The target is DNA damage-inducible protein I.

Target sequence: MKIELTIDRMKKLPDGALPALESELLKRLSKQFDDCQLTIKRASNDGLTVFGGDKKEVEHILQETWESADEWFY

Starting binder sequence: NARAFFERLLKNDRNGFWQAIQIALEAMLKLIALIRRRRDRRDRERFRRKLDRVKDIVRKAWEAYRQGDIDEDAIREYIRELEEFLAELEQ

All structures and effects on binding described here came from computer prediction, not from experiment.

## Candidate 1: L25I/L51A

L25I/L51A was predicted to be strongly deleterious relative to the starting design, the initial baseline. Binder Leu25, in helix 2, had rested against target Trp66, and binder Leu51, in helix 3, against target Asp70. The candidate could not be placed reliably on the target. Isoleucine branches closer to the backbone than leucine and alanine is much shorter, so either could have spoiled the fit.

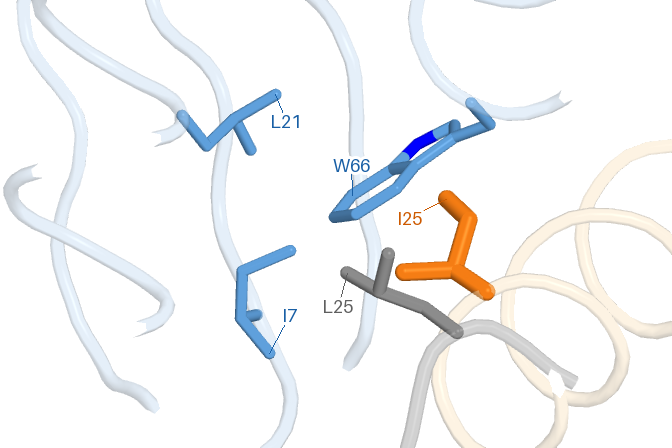
L25I is shown near target Ile7, Leu21 and Trp66, with the old side chain in gray, the new one in orange and target residues in blue. Here and below, any dashes link polar atoms that lie close in one sampled model; the text follows the consensus of the predictions, so the two can differ.

## Candidate 2: R14Y/R36I

This pair was predicted to be neutral, and the baseline stood. Binder Arg14, in helix 1, had only grazed target Asp46, and tyrosine found no lasting partner. In helix 2, Ile36 lay against target Tyr74 as arginine had, suggesting that this contact did not require a charge.

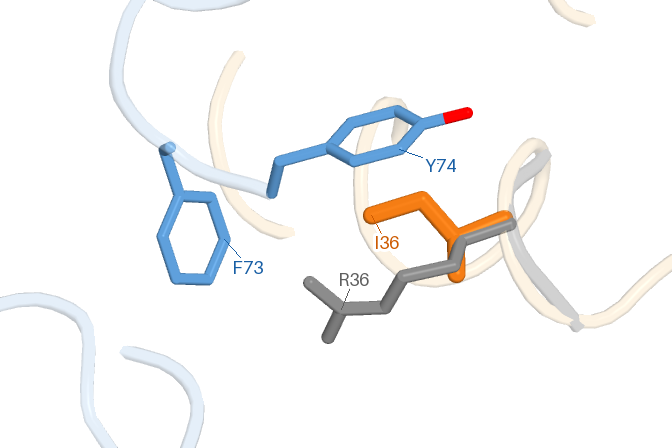
R36I is shown with target Phe73 and Tyr74.

## Candidate 3: R14T/Y65R

Predicted to be beneficial, R14T/Y65R became the baseline. Binder Thr14 made no persistent contact. In helix 3, Tyr65 had hydrogen-bonded to target Glu59, and arginine formed a salt bridge there instead, despite the like charge of target Lys55 nearby. The binder's own Lys55 gained contact with target Glu67, including a hydrogen bond to its backbone, while binder Gln22 left target Ile7. The charge pairing plausibly helped, but it was not tested alone.

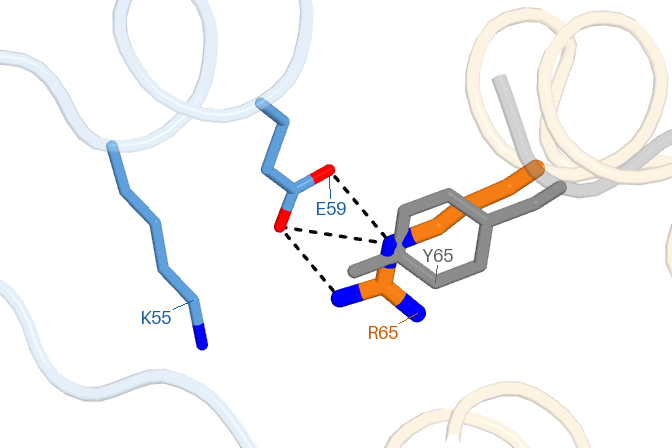
Y65R is shown with target Lys55 and Glu59.

## Candidate 4: W18E/R65K

The prediction for W18E/R65K was that it would be very harmful. Binder Trp18, in helix 2, had covered target Asp46, Gly47, Leu48, Glu59 and Leu62, whereas glutamate merely brushed Asp46 and Gly47. Binder Ile21 also lost its backbone hydrogen bond to target Trp66. Since Lys65 preserved the salt bridge to target Glu59, the likelier cause was the exchange of a broad ring for an acid on a partly hydrophobic, partly acidic patch.

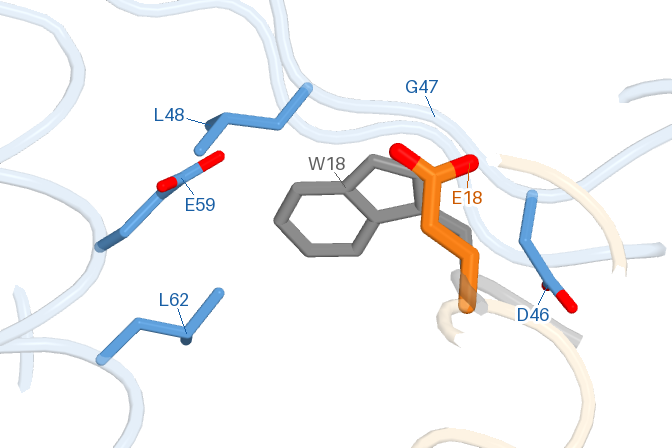
W18E is shown with target Asp46, Gly47, Leu48, Glu59 and Leu62.

## Candidate 5: E26Y/R36E

Together these helix 2 changes were predicted to be highly deleterious. Binder Glu26 had lain along target Lys11, Lys12 and Leu13, hydrogen-bonding to the Lys12 backbone. Tyrosine shifted toward Pro14 and lost that bond. Binder Glu36 still met target Tyr74, but lacked the hydrogen bonds to the Phe73 and Tyr74 backbone that arginine made in this baseline. Because isoleucine had been tolerated at 36, removing an acid from beside the lysine-rich loop may have mattered more.

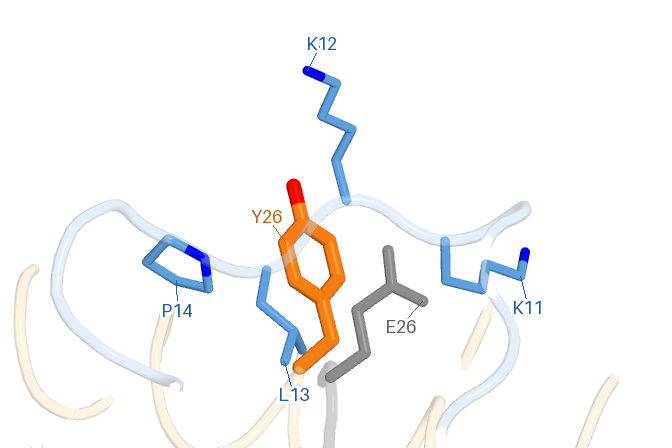
E26Y is shown with target Lys11, Lys12, Leu13 and Pro14.

## Candidate 6: Q19E/W62F

Q19E/W62F was predicted to be helpful and was carried forward as the baseline. Binder Glu19, in helix 2, only skimmed target Lys11 and Asp46, like the glutamine before it. In helix 3, Phe62 kept tryptophan's contacts with target Glu59 and Gln63 but gave up target Leu62. A smaller ring may have fitted more easily, though the contacts did not explain the gain.

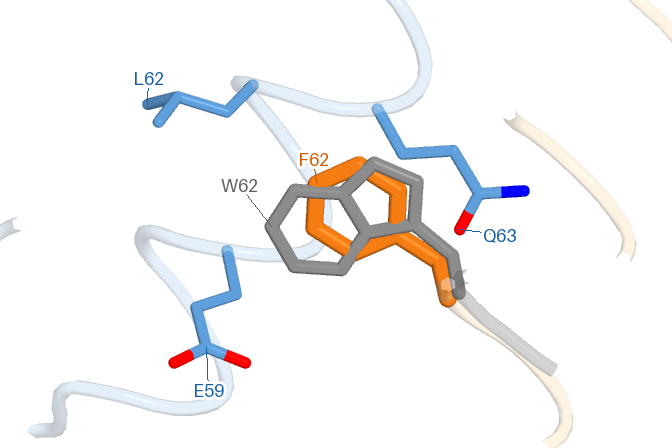
W62F is shown with target Glu59, Leu62 and Gln63.

## Candidate 7: T14E/W18E

This combination was predicted to be severely harmful, and no dependable binding arrangement emerged. Binder Thr14 had no regular partner to lose, but Trp18 had bridged the target's Asp46–Leu48 segment and the helix bearing Glu59 and Leu62. As in candidate 4, loss of that ring was the probable cause, perhaps compounded by added negative charge near target Asp46.

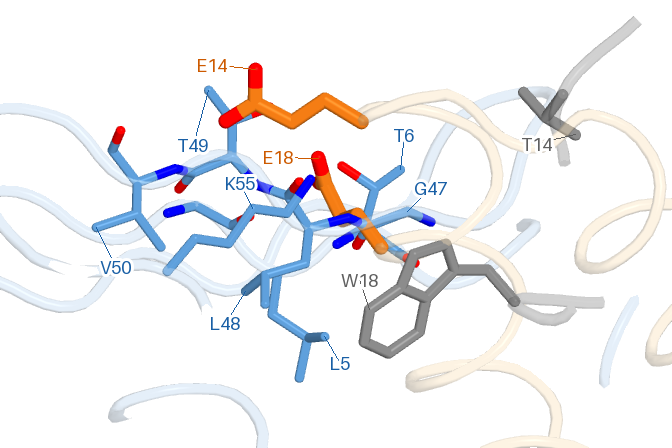
W18E and T14E are overlaid on the baseline's pose, near target residues including Gly47, Leu48, Thr49 and Lys55.

## Candidate 8: W18M/I23D

A strongly deleterious effect was predicted for W18M/I23D. Binder Met18 retained target Asp46, Gly47 and Leu48 but no longer reached Glu59 or Leu62. Asp23, in helix 2, added a salt bridge to target Lys11, which isoleucine had simply touched. Meanwhile, binder Ile21 and Lys30 lost their hydrogen bonds to target Trp66 and Lys12, respectively. Hydrophobicity alone seemed insufficient at 18, although Asp23 may have shared in the cost.

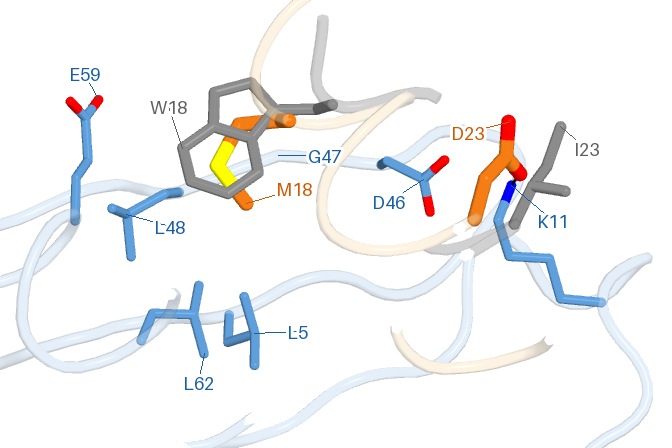
W18M and I23D are shown with target residues including Lys11, Asp46, Leu48, Glu59 and Leu62.

## Candidate 9: Q22L/E83R

Q22L/E83R, predicted to be beneficial, replaced the baseline. Binder Gln22 had hydrogen-bonded to the backbone of target Thr6 and touched Lys11 and Asp46. Leucine gave up the bond, kept the other contacts, and reached target Ile7 and Trp66. Burying this hydrophobic surface probably outweighed the lost polar interaction. Position 83, in helix 4, had no stable contact before or after, though an indirect contribution could not be excluded.

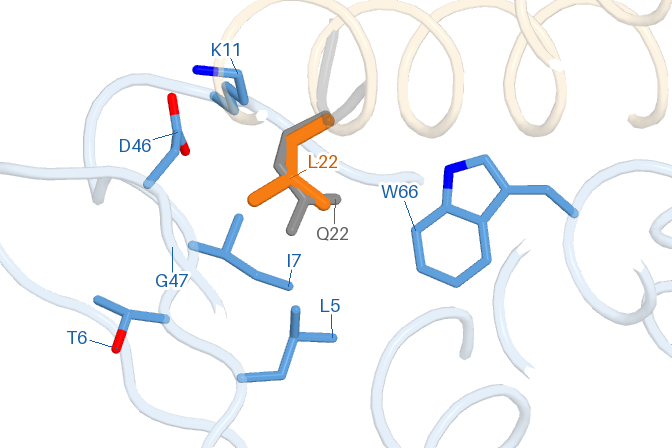
Q22L is shown with target residues including Thr6, Ile7, Lys11, Asp46 and Trp66.

## Candidate 10: K30R/R66D

The two changes were predicted to be very harmful in combination. In helix 2, Arg30 stayed against target Pro14 but lost lysine's contact and backbone hydrogen bond with target Lys12. In helix 3, binder Arg66 had leaned on target His60 and hydrogen-bonded to Gln63; aspartate bonded only to His60. Both losses could have counted, as could placing an acid opposite a target helix that carries Glu59 and Glu67.

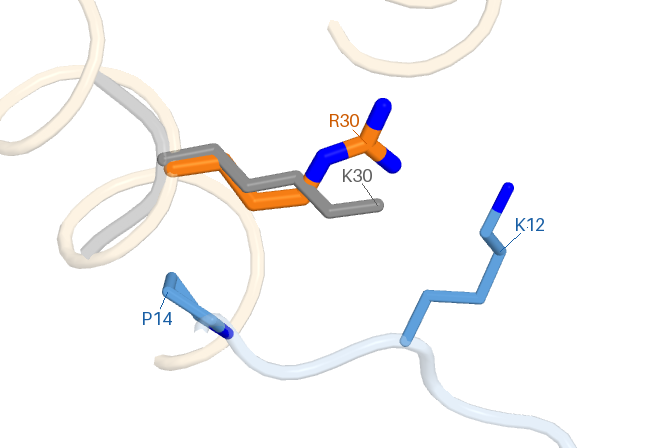
K30R is shown with target Lys12 and Pro14.

## Candidate 11: R36Q/R66K

R36Q/R66K was predicted to be harmless but offered no advantage, so it was not kept. Binder Gln36 remained against target Tyr74 without arginine's hydrogen bond to its backbone. Binder Lys66 hydrogen-bonded to target His60 and Gln63, and binder Phe62 picked up target Leu62. Another long, positive side chain could apparently stand in at 66.

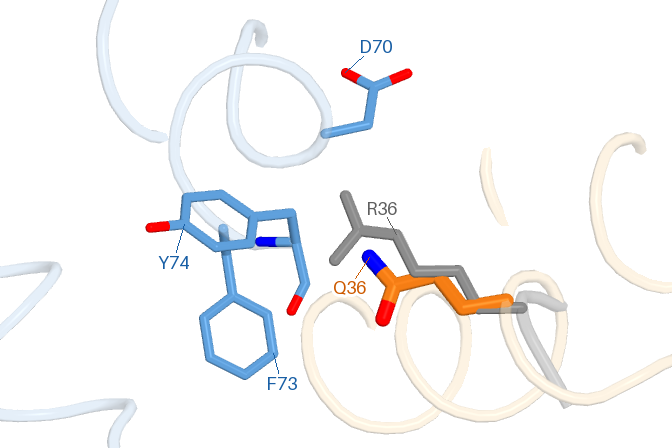
R36Q is shown with target Asp70, Phe73 and Tyr74.

## Candidate 12: L29D/R66Y

This candidate's changes were predicted to be severely deleterious, leaving its position on the target uncertain. Binder Leu29, in helix 2, had nestled among target Pro14, Trp72 and Phe73. Aspartate would be costly to strip of water among those rings. Tyrosine also displaced the arginine that had engaged target His60 and Gln63, so the damage could not be assigned to position 29 alone.

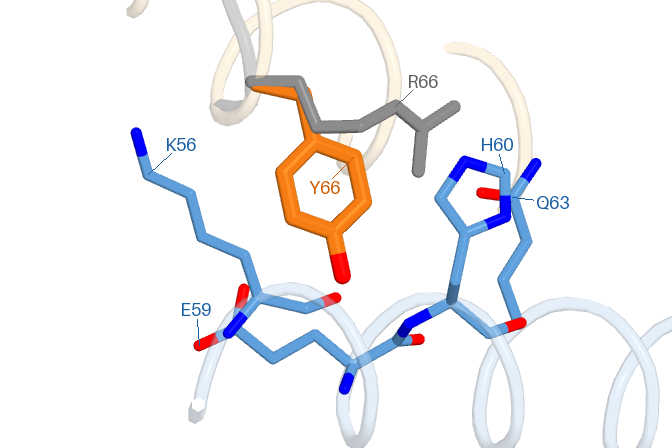
R66Y is overlaid on the baseline's pose, with target Lys56, Glu59, His60 and Gln63.

## Candidate 13: M28L/V58M

M28L/V58M was predicted to be harmful. Binder positions 28, in helix 2, and 58, in helix 3, touched target Trp66 both before and after. However, binder Ile21 lost its backbone hydrogen bond to that tryptophan, and binder Leu29 parted from target Trp72. The packing around target Trp66 thus appeared sensitive to shape, even when the side chains stayed hydrophobic.

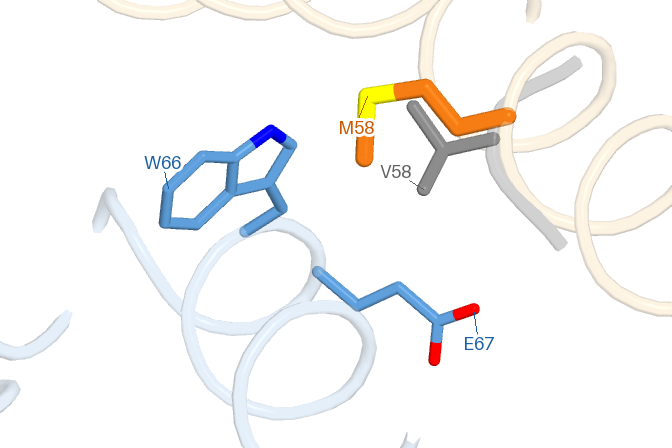
V58M is shown with target Trp66 and Glu67.

## Candidate 14: R36L/F62N

For R36L/F62N, the predicted effect was highly deleterious. Binder Leu36 kept contact with target Tyr74 without the hydrogen bond, while Asn62 held target Gln63 but lost Glu59. Other contacts rearranged, with binder Trp18 leaving target Asp46 for Trp66 and binder Leu22 leaving target Ile7. Given the tolerance of isoleucine and glutamine at 36, replacing the ring at 62 with a small amide was the more likely cause.

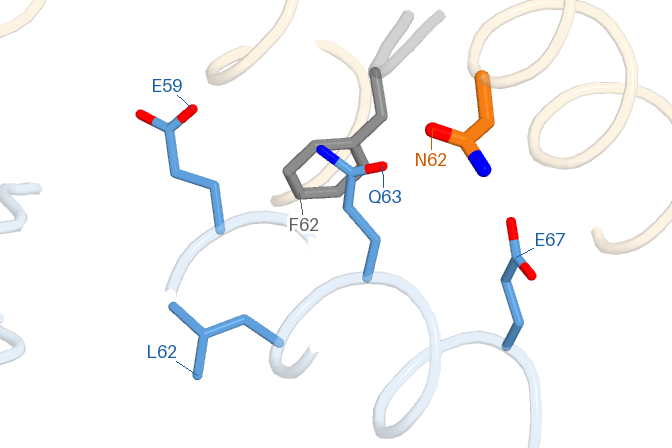
F62N is shown with target Glu59, Leu62, Gln63 and Glu67.

## Candidate 15: R36I/R48Q

The baseline was retained after R36I/R48Q was predicted to be neutral. Binder Ile36 again sat against target Tyr74. In helix 3, Arg48 had formed a salt bridge with target Asp70, which glutamine hardly reached. That bridge seemed dispensable, perhaps because binder Lys55 also paired with Asp70.

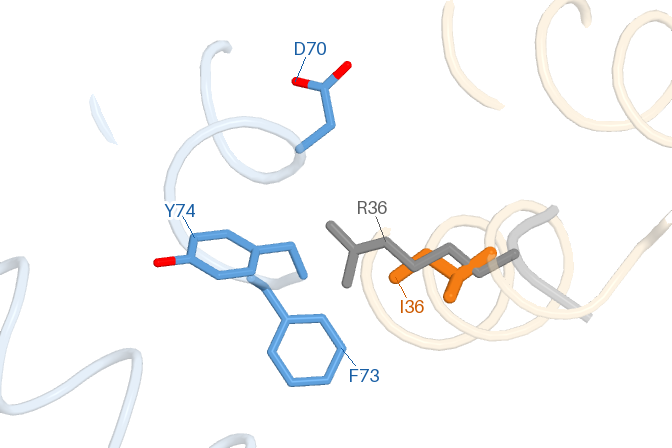
R36I is shown with target Asp70, Phe73 and Tyr74.

## Candidate 16: F62H/R66Y

These helix 3 changes were predicted to be very harmful. Binder His62 kept target Gln63 but traded Glu59 for His60, and Tyr66 replaced arginine's interactions with no lasting contact. In helix 2, Leu22, Ile23 and Leu29 lost target Ile7, Lys11 and Trp72, respectively. Histidine may have been too small and polar to replace phenylalanine, but its effect could not be separated from the loss of arginine.

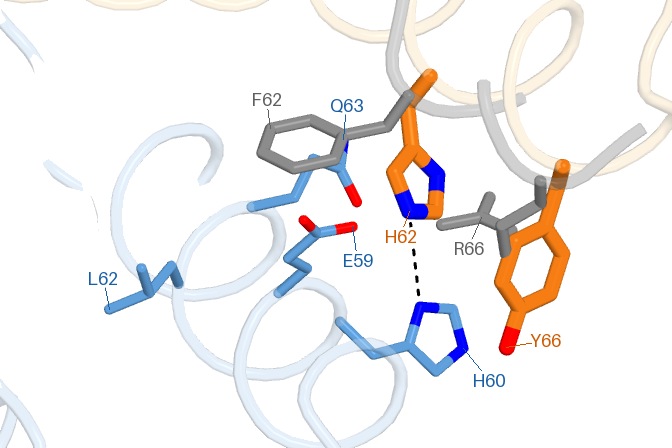
F62H and R66Y are shown with target Glu59, His60, Leu62 and Gln63.

## Candidate 17: E19F/R66E

E19F/R66E was predicted to be deleterious. Binder Phe19 remained as loosely associated with target Lys11 and Asp46 as glutamate had been. Binder Glu66 abandoned target His60 and Gln63, making only a glancing contact with Lys56. The charge reversal at 66 offered the clearer explanation, although removing the acid at 19 may also have mattered.

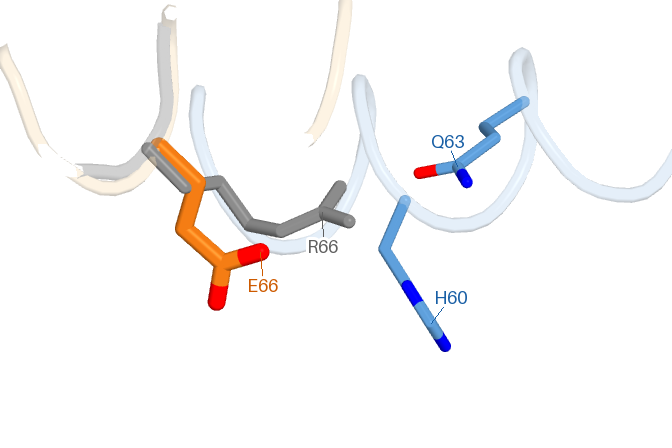
R66E is shown with target His60 and Gln63.

## Candidate 18: R65Y/R66N

Predicted to be harmful, R65Y/R66N was set aside. Restoring binder Tyr65 exchanged the salt bridge to target Glu59 for a hydrogen bond. The shorter Asn66 lost target His60 and Gln63 and only brushed Glu59. Together the changes removed positive charge facing an acidic stretch of the target, which probably accounted for the decline.

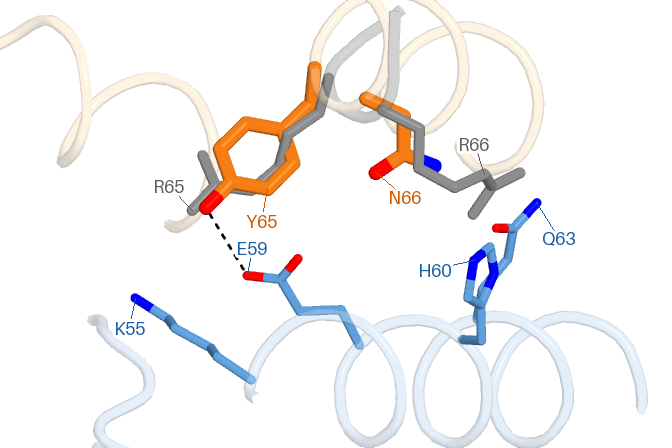
R65Y and R66N are shown with target Lys55, Glu59, His60 and Gln63.

## The final design

Candidate 9 was the best overall. It carried R14T/Q19E/Q22L/W62F/Y65R/E83R, had a confidently modelled interface, and was predicted to bind far better than the starting design.

Final binder sequence: NARAFFERLLKNDTNGFWEAILIALEAMLKLIALIRRRRDRRDRERFRRKLDRVKDIVRKAFEARRQGDIDEDAIREYIRELREFLAELEQ

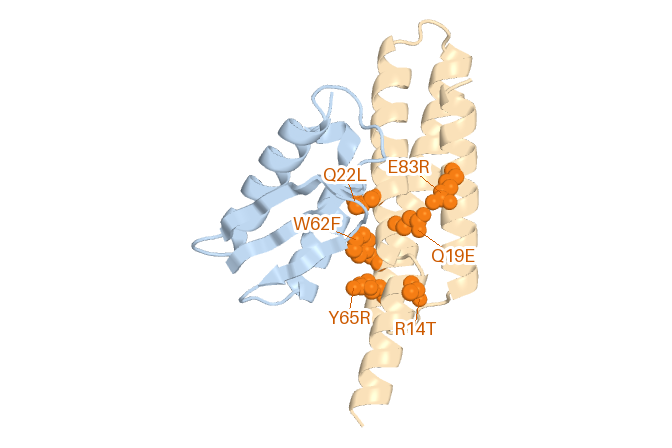
The whole final complex is shown with the target in pale blue, the binder in pale orange and side chains that differ from the start as orange spheres.

## What the predictions favored

The predictions favored a close hydrophobic fit around target Trp66, supplied by binder Ile21, Leu22, Leu25, Met28 and Val58. On either side, binder Trp18 spanned target Leu48 and Leu62, and binder Leu29 met target Pro14, Trp72 and Phe73. A hydrophobic aromatic ring, preferably phenylalanine, suited binder position 62, against target Glu59 and Gln63.

Around this core, the favored binder residues were Glu26 and Lys30 at the target's Lys12 loop, arginine at 65 opposite target Glu59, and arginine or lysine at 66 near target His60 and Gln63. Binder positions 14, 36 and 48 appeared more forgiving.

Because changes always came in pairs, these individual preferences remained inferences. The predictions argued against replacing binder Trp18, burying an acid at 29, putting small polar residues at 62, removing the positive charge at 66, or reshaping the side chains around target Trp66 that were already hydrophobic.